The hard part of this site is its mixed character. The target presents helices where lysines and arginines sit among greasy alanine, leucine and phenylalanine side chains, with a few acids nearby and a strand edge carrying glutamine, glutamate and tryptophan. A binder has to cover the oily patches while giving the charges suitable partners, and a side chain that suits one patch may clash with its neighbour.

The target is a RelE/ParE family toxin from the Chryseobacterium group, the toxin half of a type II toxin-antitoxin system. The binder is a nanobody. Every structure and outcome here is computed; nobody has tested any of these effects at the bench. Numbering runs sequentially along each chain shown, so it won't match standard antibody schemes.

Target sequence: MFQIEWSVTASKQRAIALEFWIEHNKSQTYSKKIFKESLRFEKLLVKNPFLGQITDFYEVRRVLILKNFSMYYKILNNLILIVAFRDNRRNPNNLEIDK

Starting nanobody: DVQLQASGGGSVQAGGSLRLSCVASQNISLRYYSGWYRQVPGSQRERVALIDVLLTEYAGSVEGRFTISRDNAKNSIYLQMNNLKPEDSAVYYCRAVDNSDYWGQGTQVTVSS

Predicted starting complex, target first:
């Protein structure tokens, strides 16, 4: 059975996105959707680790969250490691992956 | 050095309440991902409640009974546990993610019938 872990980098990237949209919208509604959807994809990836599309980064796959965010991950034996989380509209070229 | 100090565990009868506390060292920000996990011997650690920025999420088994909160002035997170059941018995660990991944030492909760 696969385990899910988030790298420090990915956790922080998600949190920054959540905070931005709360402040930008003056509401938690959109950020709550982002957060809940990221957690739902954890469950989907445990059931189907190869669900995400292959990326240009070695052994990194990605899934889309609410059309506008990307969740990047590696498969390491029985571990699914979330290595990056990107707001595609705000940070299209600024991807940082934690090893 | 203990970077997160968990406390507040104990023994309680079913239906009772407990409040867990986790105090972080001042160099650790609780602004981002923080949460409570629990573990019964022989099982994997289970995510119970988490707070990220202002957003909270709970395991289905505790929703409506447990409340996570954060007090930035005391650099602490809390877990208010109401209507406790024997199946809630476990060691509870707090966790915080800042520039590193920090875990508390755990505090035992035992709920008797």
């Amino acid at each position: 059975m696969f385990q899910i872990e988030w790298s420090v980098t990915a956790s922080k990237q998600r949190a920054i996105a959540l905070e931005f949209w709360i402040e930008h919208n003056k509401s938690q509604t959109y950020s709550k959707k982002i957060f809940k959807e990221s957690l739902r994809f954890e469950k989907l990836l445990v059931k189907n680790p190869f669900l995400g599309q292959i990326t240009d980064f070695y052994e990194v796959r990605r899934v889309l969250i609410l059309k506008n965010f990307s969740m990047y991950y590696k498969i390491l034996n029985n571990l699914i490691l979330i290595v990056a989380f990107r707001d595609n509209r705000r940070n299209p070229n600024n991807l940082e992956i934690d090893k | 050095d203990v970077q997160l100090q968990a406390s507040g565990g104990g023994s309680v009868q079913a239906g009772g309440s407990l409040r867990l506390s986790c105090v972080a060292s001042q160099n650790i920000s609780l602004r981002y991902y923080s949460g409570w996990y629990r573990q019964v011997p022989g099982s994997q650690r289970e995510r119970v409640a988490l707070i990220d920025v202002l957003l909270t999420e709970y395991a289905g088994s505790v929703e409506g009974r447990f409340t996570i909160s954060r007090d930035n002035a005391k650099n602490s997170i809390y877990l208010q546990m109401n209507n406790l059941k024997p199946e809630d018995s476990a060691v509870y660990y707090c966790r915080a993610v800042d520039n590193s991944d920090y875990w508390g030492q755990g505090t035992q909760v035992t709920v008797s019938s």

Each mutant is compared with the incumbent, the best design so far, which at first is the starting nanobody.

### D101→Y

This CDR3 mutation is predicted to be neutral, and the incumbent stays. D101 makes only marginal contact with the target's V8. Y101 reaches further, resting against W6 and S7 and hydrogen-bonding to the backbone of W6. Nearby, the binder's Y33 also meets W6 and R95 pairs with E5, while D52 loses its contact with L18. An aromatic ring suits a tryptophan, but the gains may be offset by what shifts elsewhere.

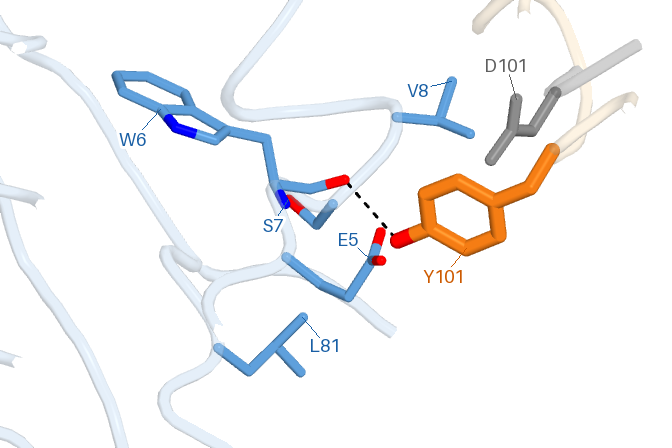
D101→Y in close-up, with the old side chain in gray, the new one in orange and target residues including E5, W6 and V8 in blue. In every panel, a dashed line is a polar contact in that particular model; the text goes by what most predictions agree on, which may be fewer bonds.

### L54→F

The mutant, changed in CDR2, comes out behind in the prediction, so the incumbent is kept. L54 only grazes the target's Q28, whereas F54 lies against both I22 and Q28. R95 gains a salt bridge with E5, too. On contacts alone this looks like an improvement. One possible cost is that the binder's D101 now sits close to E5, and two negative charges repel.

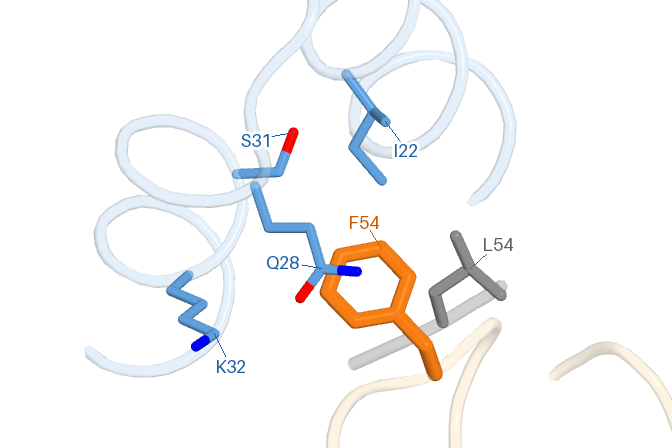
L54→F in close-up, with target residues I22, Q28, S31 and K32.

### Y32→F, N99→D and S100→D

Together, these mutations in CDR1 and CDR3 are expected to reduce affinity, and the incumbent stands. In it, Y32 lies against A15, N99 hydrogen-bonds to K12, and S100 sits at the margin of V8. The model doesn't settle on a reliable placement for the mutant, so there are no new contacts to read. An acid near K12 sounds reasonable on charge, so the contacts leave this result unexplained, and the mutations can't be judged separately.

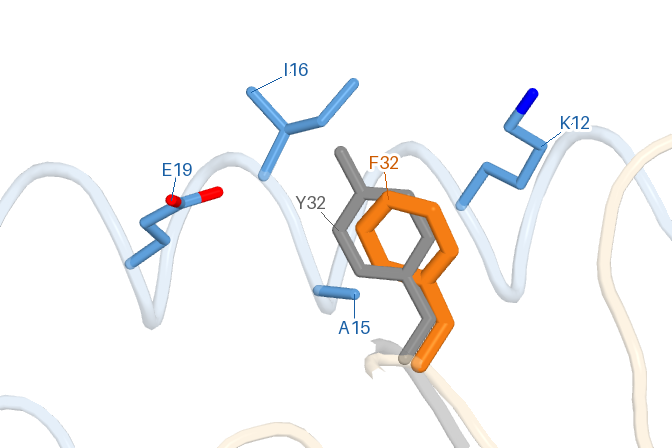
Y32→F in close-up, with target residues K12, A15, I16 and E19.

### R31→A, Y33→N and L55→G

Predicted affinity is far lower for this mutant, and it is not carried forward. In the incumbent, R31 in CDR1 forms a salt bridge with the target's E19, and Y33 lightly brushes R14. L55, in CDR2, nestles among L18, I22, Q28, S31, K32 and F35. The mutant has no dependable pose. Alanine can't pair with an acid and glycine has no side chain to bury, so losing both anchors plausibly hurts, though the trio doesn't show which loss matters most.

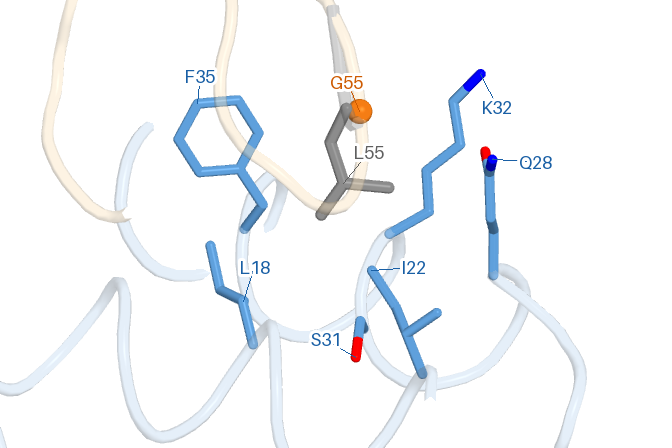
L55→G laid onto the earlier design's pose, with target residues L18, I22, Q28, S31, K32 and F35.

### Y33→Q, E57→V and D101→L

This mutant binds about as well as the incumbent in the prediction, and the incumbent remains. Q33 contacts W6 and S11, with a hydrogen bond to S11. E57 in CDR2 had touched F35, K36 and L39 and bridged to K36; V57 keeps the greasy contacts with F35 and L39 but gives up the charge pairing. L101 stays marginal, near E5 and V8. In CDR3, D98 picks up a salt bridge with K12 as N99 loses its hydrogen bond there. The new polar contacts may compensate for the lost ones.

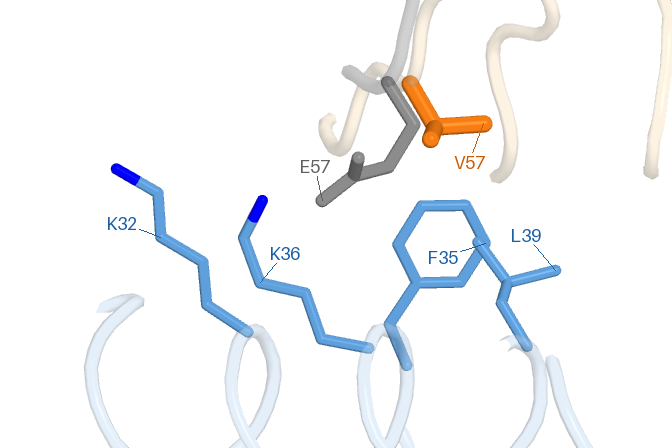
E57→V in close-up, with target residues K32, F35, K36 and L39.

### Y32→V, L50→M and V53→N

The combination is predicted to bind much worse, and the incumbent holds its place. Y32 had covered A15, L50 had rested on F35, and V53 had sat against A15 and E19. No trustworthy pose emerges for the mutant. Swapping valine for polar asparagine beside A15 is a plausible weakness, but the other two mutations could contribute just as much.

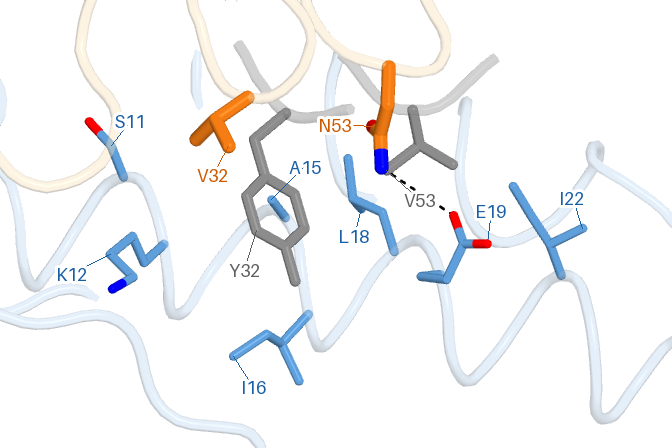
Y32→V and V53→N in close-up, with target residues including K12, A15, L18 and E19.

### V97→I

Here the mutant comes out ahead in the prediction and becomes the new incumbent. V97, in CDR3, touches V8 on the target; I97 touches V8 and also S11. R95 now forms a salt bridge with E5. The likely reason is modest: isoleucine is slightly larger than valine and equally greasy, so it can cover a little more surface.

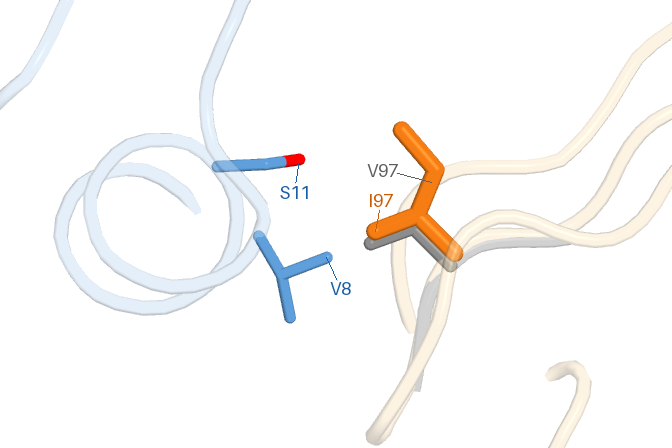
V97→I in close-up, with target residues V8 and S11.

### Y33→R

This CDR1 mutation is predicted to be strongly deleterious, and the incumbent is unchanged. Y33 sits at the edge of the contact, just reaching S11 and R14. With arginine there, the model finds no reliable placement. The probable problem is charge, since R33 would put a positive side chain near the target's own positive R14.

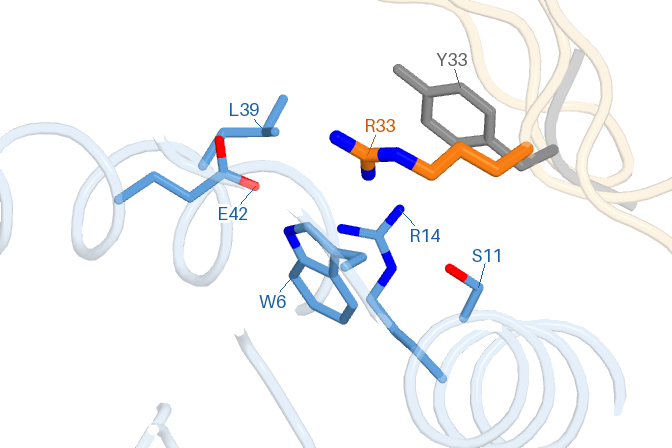
Y33→R in close-up, with target residues including W6, S11, R14 and E42.

### L55→F

Predicted affinity is far higher, and this mutant takes over as the incumbent. L55 already touches L18, Q28, S31, K32 and F35; F55 keeps all of these and adds I22. Around it, Y33 meets W6, V53 meets L18, and the backbone of T56 hydrogen-bonds to K36, while D52 drops its contact with L18. A larger, aromatic side chain plausibly fills this largely greasy patch better than leucine does.

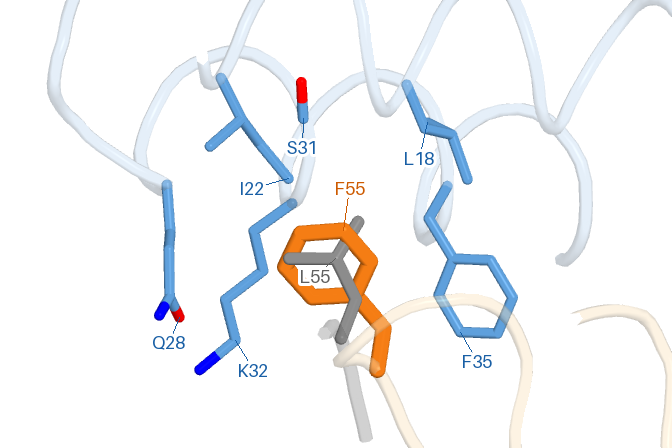
L55→F in close-up, with target residues L18, I22, Q28, S31, K32 and F35.

### L50→W

The mutant falls far behind in the prediction, leaving the incumbent in place. L50, in CDR2, lies against F35 and L39. W50 is bigger and greasy too, yet it only skims the same residues. Y32 gains contact with K12, but Y33 loses W6 and T56 loses its backbone hydrogen bond to K36. Tryptophan is probably too bulky for this spot.

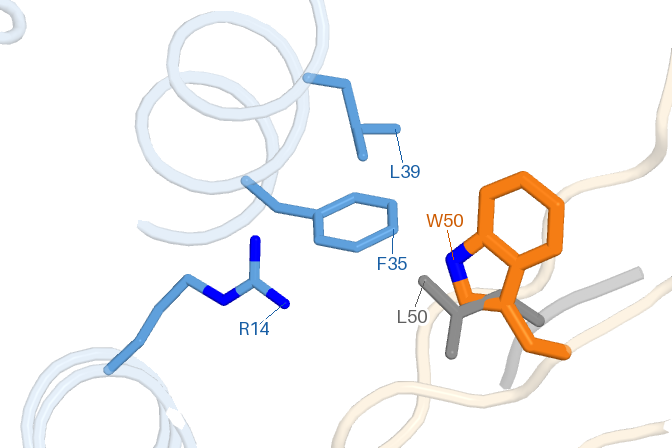
L50→W in close-up, with target residues R14, F35 and L39.

### S29→D, D52→V and E57→D

As a set, these mutations are expected to enhance affinity, and the mutant becomes the incumbent. Neither S29 nor D29, in CDR1, has a steady target contact. In CDR2, D52 had bridged to R14 and touched F35; V52 gives up the salt bridge but still lies against both. D57 preserves what E57 did, touching F35 and L39 and pairing with K36. Y32 gains K12, and Y33 loses W6. The contacts don't clearly explain the gain, and nothing here separates the three.

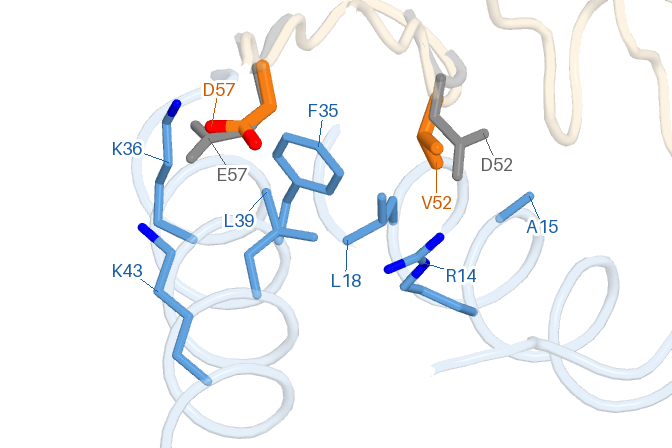
D52→V and E57→D in close-up, with target residues including R14, F35, K36 and L39.

### Y33→H

Little changes in predicted affinity, and the incumbent stays. Y33 skims S11 and R14, and H33 only R14. Further off, V52 loses R14, T56 loses its backbone hydrogen bond to K36, and D57 loses its salt bridge with K36. Since the residue contributes little contact either way, a neutral result is unsurprising, though the distant losses might have been expected to cost something.

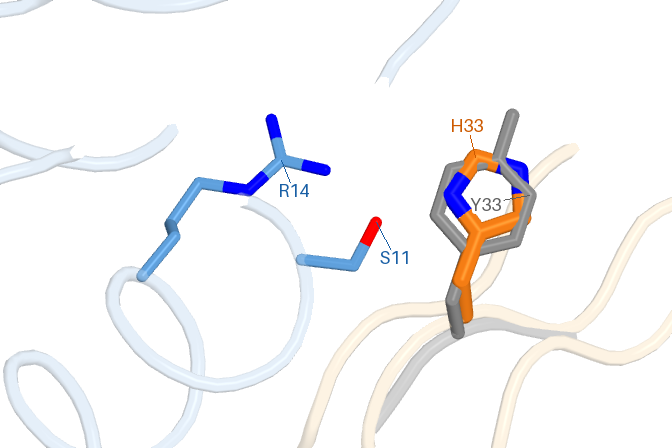
Y33→H in close-up, with target residues S11 and R14.

### F55→D

The prediction puts this mutant far behind, so the incumbent is retained. F55 covers L18, I22, Q28, S31, K32 and F35. D55 hydrogen-bonds to Q28 and S31 and still touches K32 and F35, but leaves L18 and I22. V52 shifts from R14 to A15 and L18, and L54 reaches I22. A small, charged side chain is a poor substitute for an aromatic ring on a greasy patch, which probably outweighs the new hydrogen bonds.

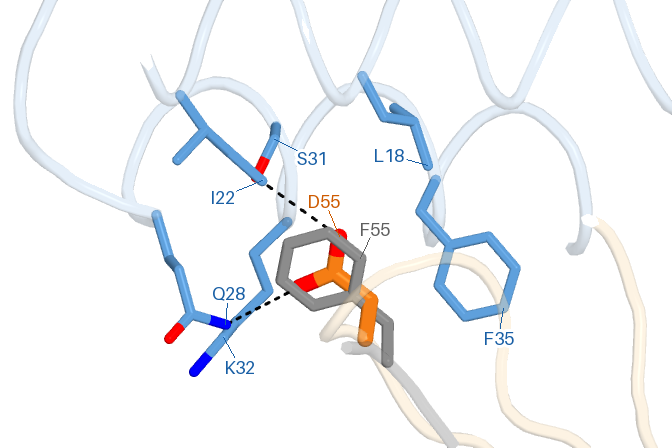
F55→D in close-up, with target residues L18, I22, Q28, S31, K32 and F35.

### I97→V

Returning this CDR3 position to valine is predicted to be neutral, and the incumbent keeps isoleucine. Both side chains rest on V8, and V52 loses its contact with R14. The two residues are similar in size and greasiness, so either may serve in this background.

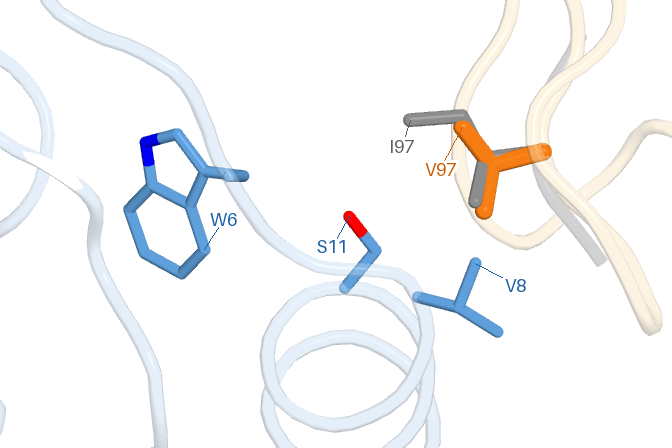
I97→V in close-up, with target residues W6, V8 and S11.

### V53→I

This CDR2 mutant is level with the incumbent in the prediction and doesn't replace it. V53 and I53 touch the same residues: A15, L18 and E19. V52 loses R14, and K36 loses both the backbone hydrogen bond from T56 and the salt bridge from D57. The extra carbon seems to find nothing new to cover.

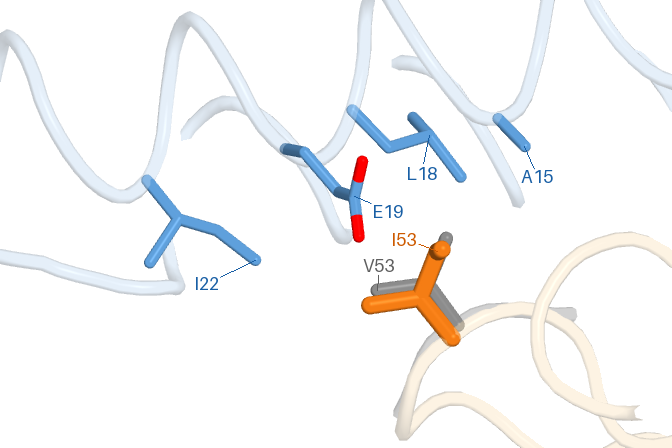
V53→I in close-up, with target residues A15, L18, E19 and I22.

### L54→S

Predicted affinity is essentially unchanged, and the incumbent stays. L54 rests against Q28, while S54 hydrogen-bonds to it; V52 loses R14. Q28 is polar but has a carbon chain, so it can plausibly accommodate either kind of partner.

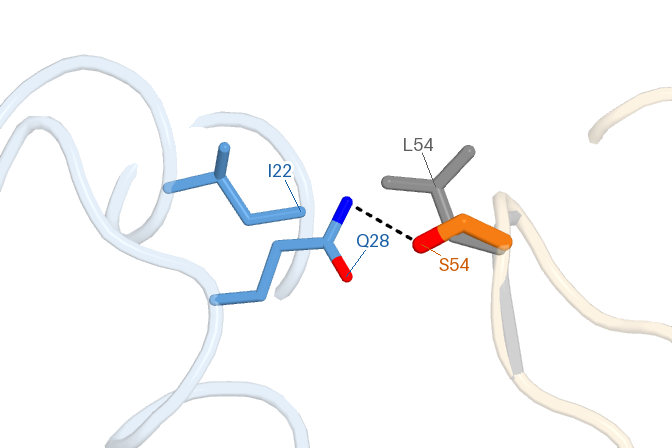
L54→S in close-up, with target residues I22 and Q28.

### The best design

The best overall is the incumbent carrying V97→I, L55→F, S29→D, D52→V and E57→D. It comes out far ahead of the starting nanobody in the prediction, with a confidently modelled interface.

Final nanobody: DVQLQASGGGSVQAGGSLRLSCVASQNIDLRYYSGWYRQVPGSQRERVALIVVLFTDYAGSVEGRFTISRDNAKNSIYLQMNNLKPEDSAVYYCRAIDNSDYWGQGTQVTVSS

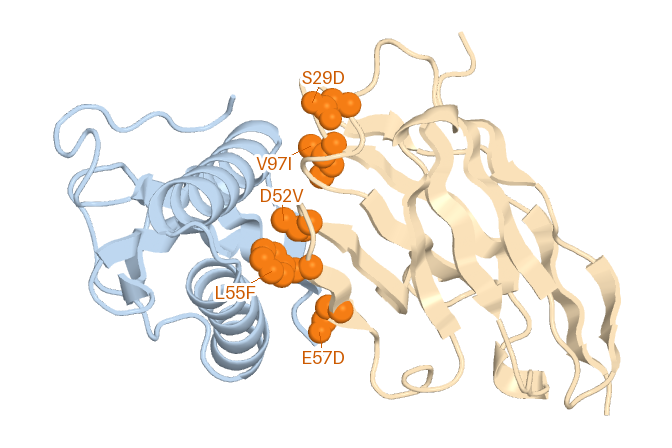
The whole final complex, with the target in pale blue, the binder in pale orange and the side chains that differ from the start as orange spheres.

### What this target wants from a binder

The predictions favor a large, greasy side chain at 55 above all, set among L18, I22 and F35. Phenylalanine beats leucine, and aspartate fails badly. Position 50 favors leucine against F35; avoid tryptophan. At 53, valine and isoleucine do equally well beside A15 and L18, while asparagine appears only in a failed trio. At 97, a compact greasy residue suits V8, and the advantage of isoleucine over valine depends on the background.

For charge, R31 opposite E19 and an acid at 57 near K36 make sense. The evidence is incomplete, though: R31 was removed only alongside other mutations, and a trio with valine at 57 held level. R47 with E42 and R95 with E5 are also sensible pairs, but neither arginine was mutated.

The edges are more forgiving. Position 33 accepts tyrosine or histidine but not arginine near R14. Position 54 accepts leucine or serine, while phenylalanine did worse in the original background. Tyrosine at 101 brings no net gain. The benefit of D29, V52 and D57 belongs to the set until each is tried alone.